The target is a coil-containing protein from an unclassified Caudoviricetes virus, possibly just one domain of it. Its site is an exposed strand near the N-terminus and the helix lying alongside.

Target sequence: MSNITIKEEFLAGTSFKAAITEARDLSRRMSVAYVEFQFNGVTCNIGQDADLFLAEEDYRDGATRITYA

The starting design, a 94-residue minibinder: DNSNLPTPELEVTVKAPAAEVEKLLKALEKAGKKEFKKALEELLKFIKKEDPEAARYIKKFVEILKDRKFKLVIHVIENGKKYTITAIIRAEKN

Co-folded model of the target and the binder:
């Protein structure tokens, strides 16, 4: 089992919707389970089939960790 | 539009014989920081031998982001006859 991790860092001003959309696209293009990033202190792991609507609801509800695949 | 491009990063961790890691480190030192393509070639030669699946992901990452400039960072943990090497390939901001 190789230890491979893909992370992203987004520029200031990137919306949460834009970040999770880009992360899902990258996870699809790389065929990885998740792309990991921090967004305003929230730890996000977004995979190829992530439900972005649910991710946005979690963010608005103050979640500190958001994971969808 | 690439004005707000994210900086994606690929991290690969491999355990390999100390001698092979030392050979890689010497090759990377000779390649220098300005020679990412040469450093990548040396890294891929090492990774392909030790973990071919990881080499495929490195190639895919660089190909998908071919218009980006990259930085390579290497961390080594020396533990007996086998070392743990972590290679980090990060797309730089323009």
């Amino acid at each position: 089992m190789s230890n491979i991790t893909i992370k992203e860092e987004f520029l200031a001003g990137t919306s949460f919707k834009a970040a999770i959309t880009e992360a899902r696209d990258l996870s699809r293009r790389m065929s990885v389970a998740y792309v990991e990033f921090q967004f305003n202190g929230v730890t996000c792991n977004i995979g190829q089939d992530a439900d972005l609507f649910l991710a946005e609801e979690d963010y608005r509800d103050g979640a500190t960790r958001i994971t969808y695949a | 539009d690439n004005s707000n491009l994210p900086t994606p990063e690929l991290e690969v961790t491999v355990k390999a014989p100390a001698a092979e890691v030392e050979k890689l480190l010497k090759a990377l030192e000779k390649a220098g920081k300005k020679e990412f393509k040469k450093a990548l070639e040396e890294l891929l030669k090492f990774i392909k031998k030790e973990d071919p699946e990881a080499a495929r992901y490195i190639k895919k990452f660089v190909e998908i982001l071919k218009d980006r400039k990259f930085k390579l960072v290497i961390h080594v943990i020396e533990n007996g006859k086998k070392y743990t090497i972590t290679a980090i390939i990060r797309a730089e901001k323009n």

The binder's first strand pairs with the target's strand through backbone hydrogen bonds, while its third helix rests on target Ile4, Arg29, Met30 and Val32. All structures and outcomes here are computed, and none has been confirmed by experiment. Every mutation is in the binder, and each step is compared with the working design, the best so far.

What do valine in place of Pro6 and histidine in place of Leu10 do to predicted affinity?

Result: They lower it sharply. Pro6 sat against target Glu8, Phe10 and Glu22, and Leu10 against target Ile6. The mutant cannot be placed reliably, perhaps because a rigid ring and a greasy contact go at once.

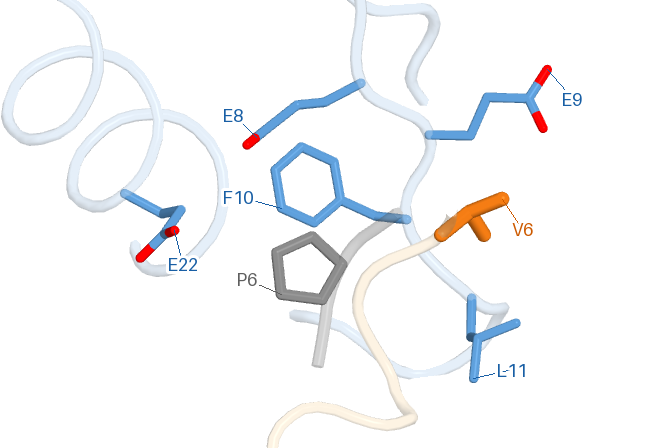
Valine in place of Pro6 near target Glu8, Phe10 and Glu22, with the old side chain gray, the new one orange and target residues blue. Here and below, any dashes link polar atoms that lie close in one sampled model; the text counts only contacts that most of the models share.

Is predicted binding lower or higher with threonine in place of Glu9 and isoleucine in place of Leu10?

Result: Higher. Binder position 9 keeps its backbone bond to target Lys7, while Ile10 reaches target Ile4 as well as Ile6. Both new residues are beta-branched, which suits a strand and may steady the pairing. This becomes the working design.

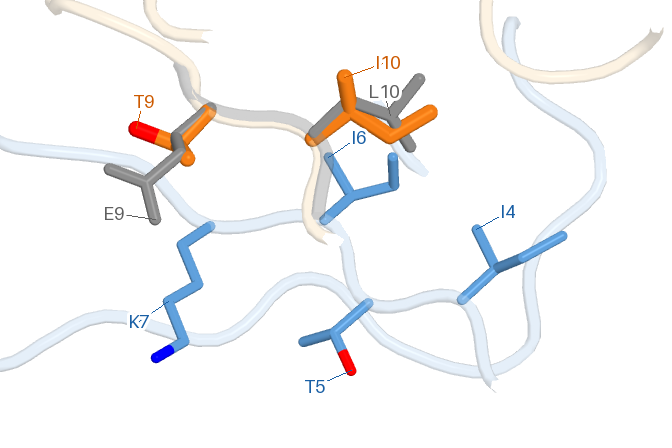
Threonine in place of Glu9 and isoleucine in place of Leu10, beside target Ile4, Ile6 and Lys7.

Would you expect asparagine in place of Thr7 and phenylalanine in place of Ile64 to loosen the modelled hold?

Result: Yes, greatly. Asn7 loses threonine's backbone bond to target Glu9. On the binder's helix, Phe64 still touches target Arg29 but gives up Met30, so both parts of the interface suffer.

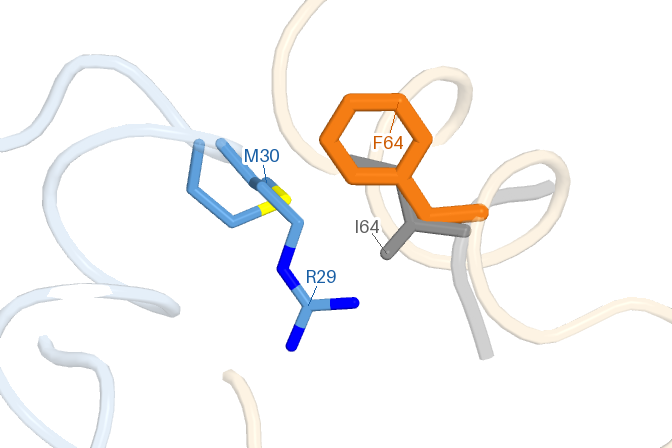
Phenylalanine in place of Ile64, by target Arg29 and Met30.

How would you describe the impact on binding of aspartate in place of Thr7 and lysine in place of Tyr57?

Result: Strongly negative, the prediction says, and no dependable complex emerges. Tyr57 covered target Ile4 and Val32, a hydrophobic patch that probably suits a ring better than a charge. Aspartate, a poor strand former, may also weaken the pairing with target Glu9.

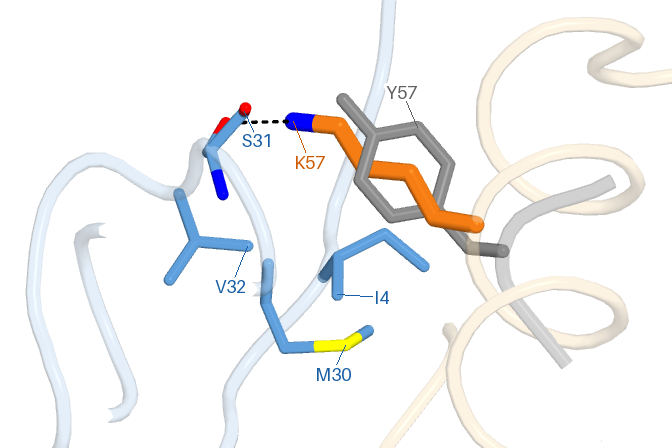
Lysine in place of Tyr57, near target Ile4 and Val32.

What do alanine in place of Pro8 and threonine in place of Val73 do to computed affinity?

Result: They raise it. Position 8 only grazes target Lys7, Glu8 and Leu26 either way, and position 73 has no lasting target contact. Binder Arg68 gains a salt bridge to target Glu8, and removing proline may relax the strand, but the cause is uncertain. Both mutations carry forward.

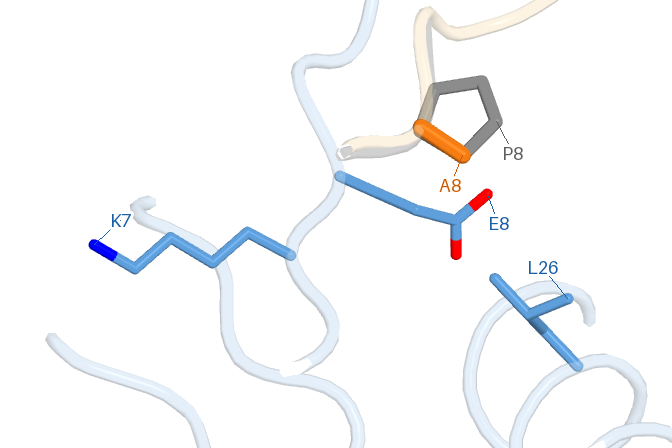
Alanine in place of Pro8, near target Lys7, Glu8 and Leu26.

Is modelled binding lower or higher with leucine in place of Val14, asparagine in place of Glu35 and alanine in place of Tyr83?

Result: Higher. The longer Leu14 reaches target Ser2, plausibly extending the strand's grip, while positions 35 and 83 stay off the target. Binder Arg90 regains a salt bridge to target Glu9 as Arg68 loses its own. No single mutation can claim the gain, and all three join the working design.

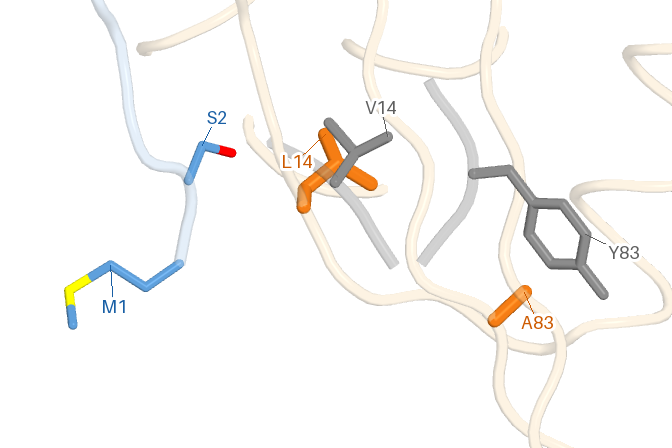
Leucine in place of Val14 and alanine in place of Tyr83, with target Met1 and Ser2.

Would you expect phenylalanine in place of Thr13 and lysine in place of Ile64 to loosen the predicted hold?

Result: Yes, it loosens. Phe13 keeps the backbone bond to target Asn3. Lys64 touches target Met30 but trades packing against Arg29 for a backbone hydrogen bond, and a positive charge may sit poorly beside that arginine.

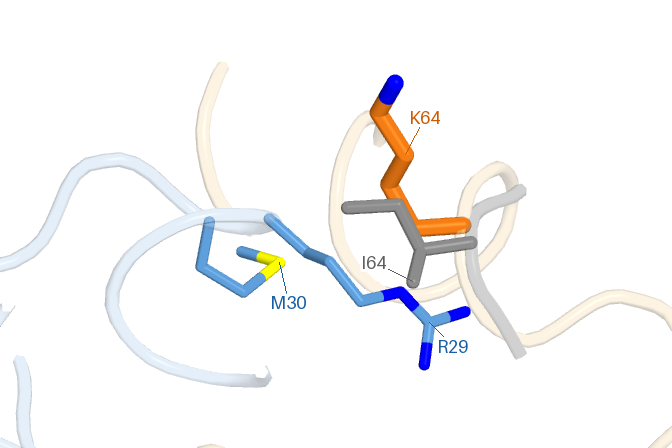
Lysine in place of Ile64, beside target Arg29 and Met30.

What impact on binding do serine in place of Leu14 and alanine in place of Ile64 have?

Result: A large negative one, by prediction. Ser14 lets go of target Ser2, and Ala64 offers only a backbone bond to target Arg29, no longer covering it or Met30. The binder shifts position, suggesting that the lost bulk helped to seat it.

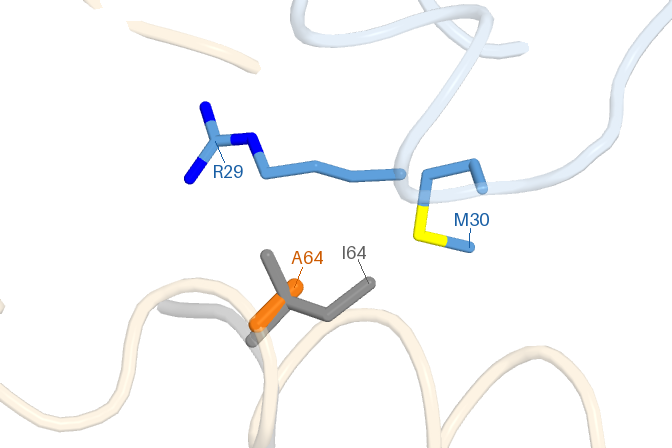
Alanine in place of Ile64, by target Arg29 and Met30.

What do leucine in place of Ala8 and tryptophan in place of Phe61 do to predicted affinity?

Result: They cut it severely, leaving the binder's placement uncertain. Ala8 only brushed the target, and Phe61 lay against target Met30. Either larger side chain could crowd the interface.

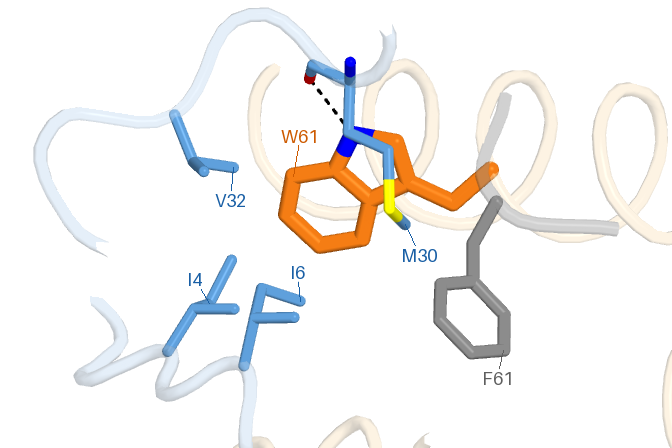
Tryptophan in place of Phe61, near target Ile4, Ile6, Met30 and Val32.

Is computed binding lower or higher with glutamine in place of Ala8, valine in place of Ile10 and isoleucine in place of Val12?

Result: Much lower. Gln8 adds hydrogen bonds to target Glu8 and Glu22, and Ile12 adds contact with target Ser2, but the shorter Val10 loses target Ile4. The new contacts may not repay that loss or the cost of burying a polar group.

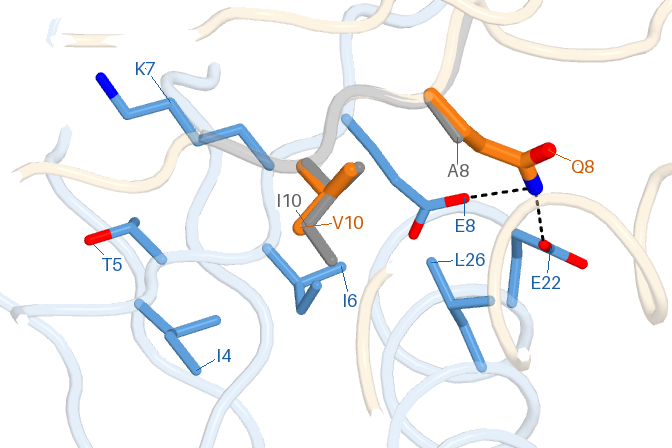
Glutamine in place of Ala8 and valine in place of Ile10, with target Ile4, Ile6, Glu8 and Glu22.

Would you expect histidine in place of Thr7 and arginine in place of Glu11 to loosen the modelled hold?

Result: Yes, it weakens. The backbone bonds to target Glu9 and Thr5 survive, but binder Glu11's salt bridge with target Lys7 disappears. Putting a positive charge beside that lysine is a plausible cause.

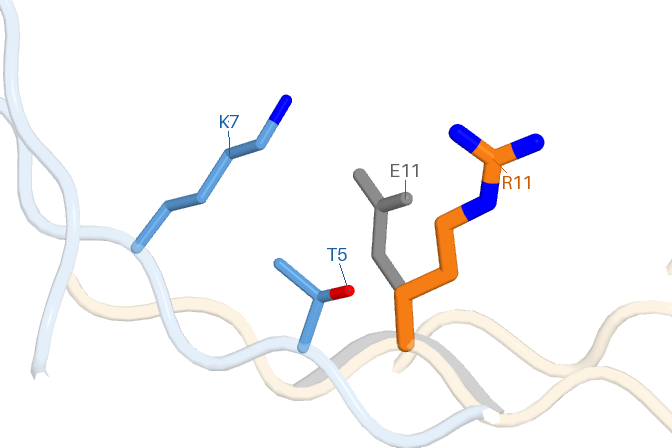
Arginine in place of Glu11, beside target Thr5 and Lys7.

How would you describe the impact on binding of alanine in place of Ser3 and glutamate in place of Thr9?

Result: Negligible, as far as the prediction goes. Ser3 hardly met the target, whereas Ala3 settles against target Phe10, Ala18 and Glu22. The binder's restored Glu9 keeps its backbone bond to target Lys7 but lies near the target's own Glu9, so packing and repulsion may cancel. The working design stays as it is.

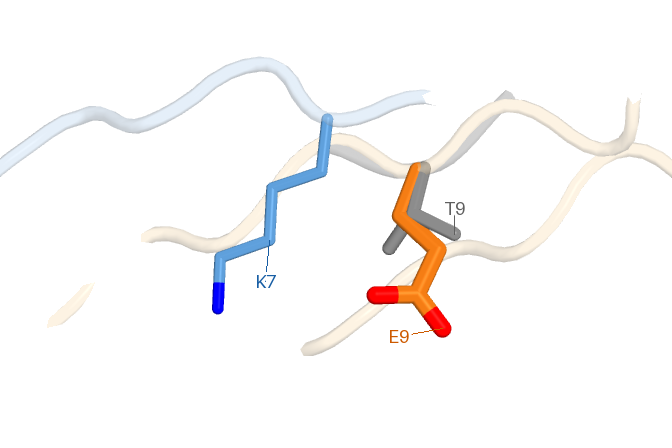
Glutamate in place of Thr9, next to target Lys7.

What do histidine in place of Pro6 and alanine in place of Ile10 do to predicted affinity?

Result: They lower it steeply. His6 gains a backbone bond to target Glu9 and keeps Phe10, but leaves Glu8 and Glu22. Ala10 is too short to cover target Ile4 and Ile6, probably leaving a hydrophobic gap.

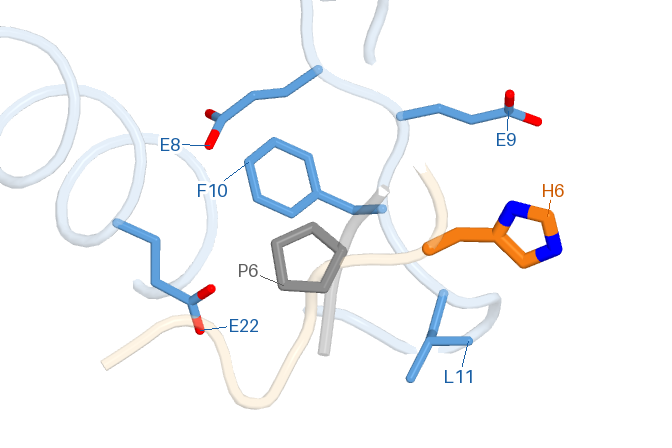
Histidine in place of Pro6, among target Glu8, Glu9, Phe10 and Glu22.

Is modelled binding lower or higher with proline in place of Asp51 and valine in place of Phe61?

Result: Far lower, with no trustworthy arrangement of the two chains. Asp51 hydrogen-bonded to both the backbone and side chain of target Ser2, which proline's ring cannot do. Valine may also fall short of target Met30.

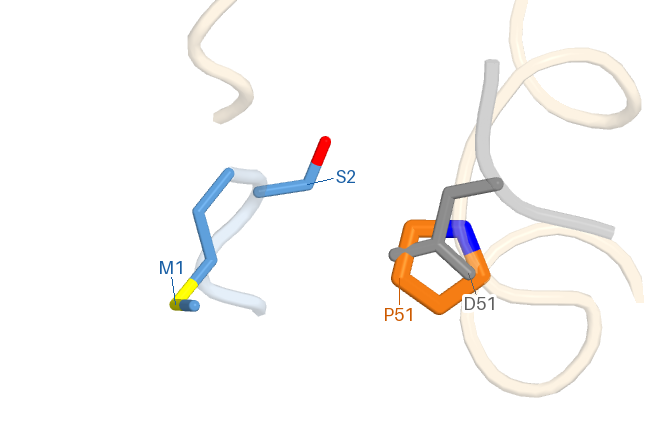
Proline in place of Asp51, near target Met1 and Ser2.

Would you expect leucine in place of Phe61 and leucine in place of Ile64 to loosen the predicted hold?

Result: Yes, considerably. Both leucines still touch target Met30, and Leu64 still touches Arg29, so the contacts do not explain the drop. Exact shape may matter here as well as hydrophobicity.

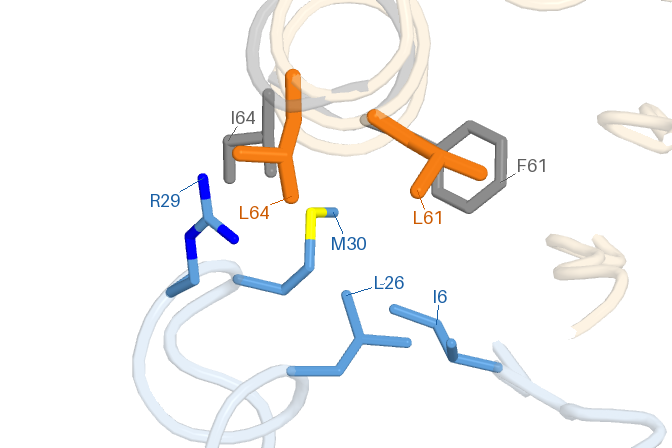
Leucines in place of Phe61 and Ile64, by target Arg29 and Met30.

What impact on binding do methionine in place of Ala8 and lysine in place of Ala54 have?

Result: A negative one, in the model. Where the alanines made only glancing contact, Met8 meets target Glu8 and Leu26, and Lys54 meets target Ser2, Asn3 and Ile4. Yet binder Leu14 and Asp51 stop packing against Ser2, as though the added bulk displaces them.

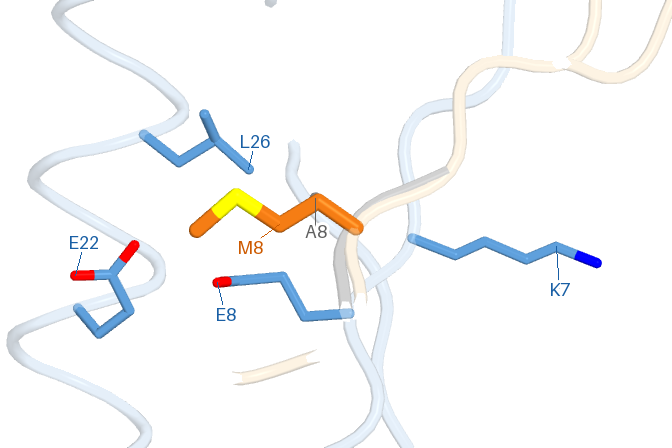
Methionine in place of Ala8, near target Glu8, Glu22 and Leu26.

The best design overall carries Ala8, Thr9, Ile10, Leu14, Asn35, Thr73 and Ala83. It is predicted to bind far better than the start, with a confidently modelled interface.

Final sequence: DNSNLPTATIEVTLKAPAAEVEKLLKALEKAGKKNFKKALEELLKFIKKEDPEAARYIKKFVEILKDRKFKLTIHVIENGKKATITAIIRAEKN

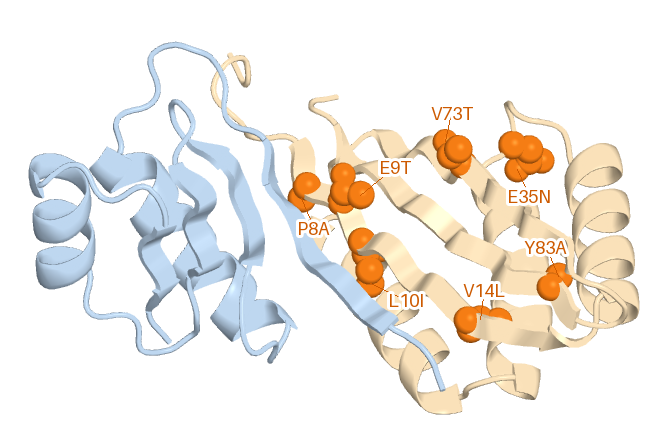
The whole final complex, with the target pale blue, the binder pale orange and side chains that differ from the start as orange spheres.

What, then, does this target want? Since mutations came in groups, lessons about single positions are inferences. The predictions favor a binder strand whose positions 7, 9, 11 and 13 pair with the backbone of target Glu9, Lys7, Thr5 and Asn3. Hydrophobic Ile10 and Val12 cover the target's Ile4 and Ile6 patch, and Pro6 rests on target Phe10. Binder Leu14 and Asp51 hold target Ser2, while Glu11 and Arg90 complement the charges of target Lys7 and Glu9.

On the binder's helix, the predictions favor Tyr57 over target Ile4 and Val32, with Phe61 and Ile64 against target Met30. They argue against reshaping those three, shrinking position 10, enlarging Ala8, or placing positive charge beside target Lys7 or Arg29.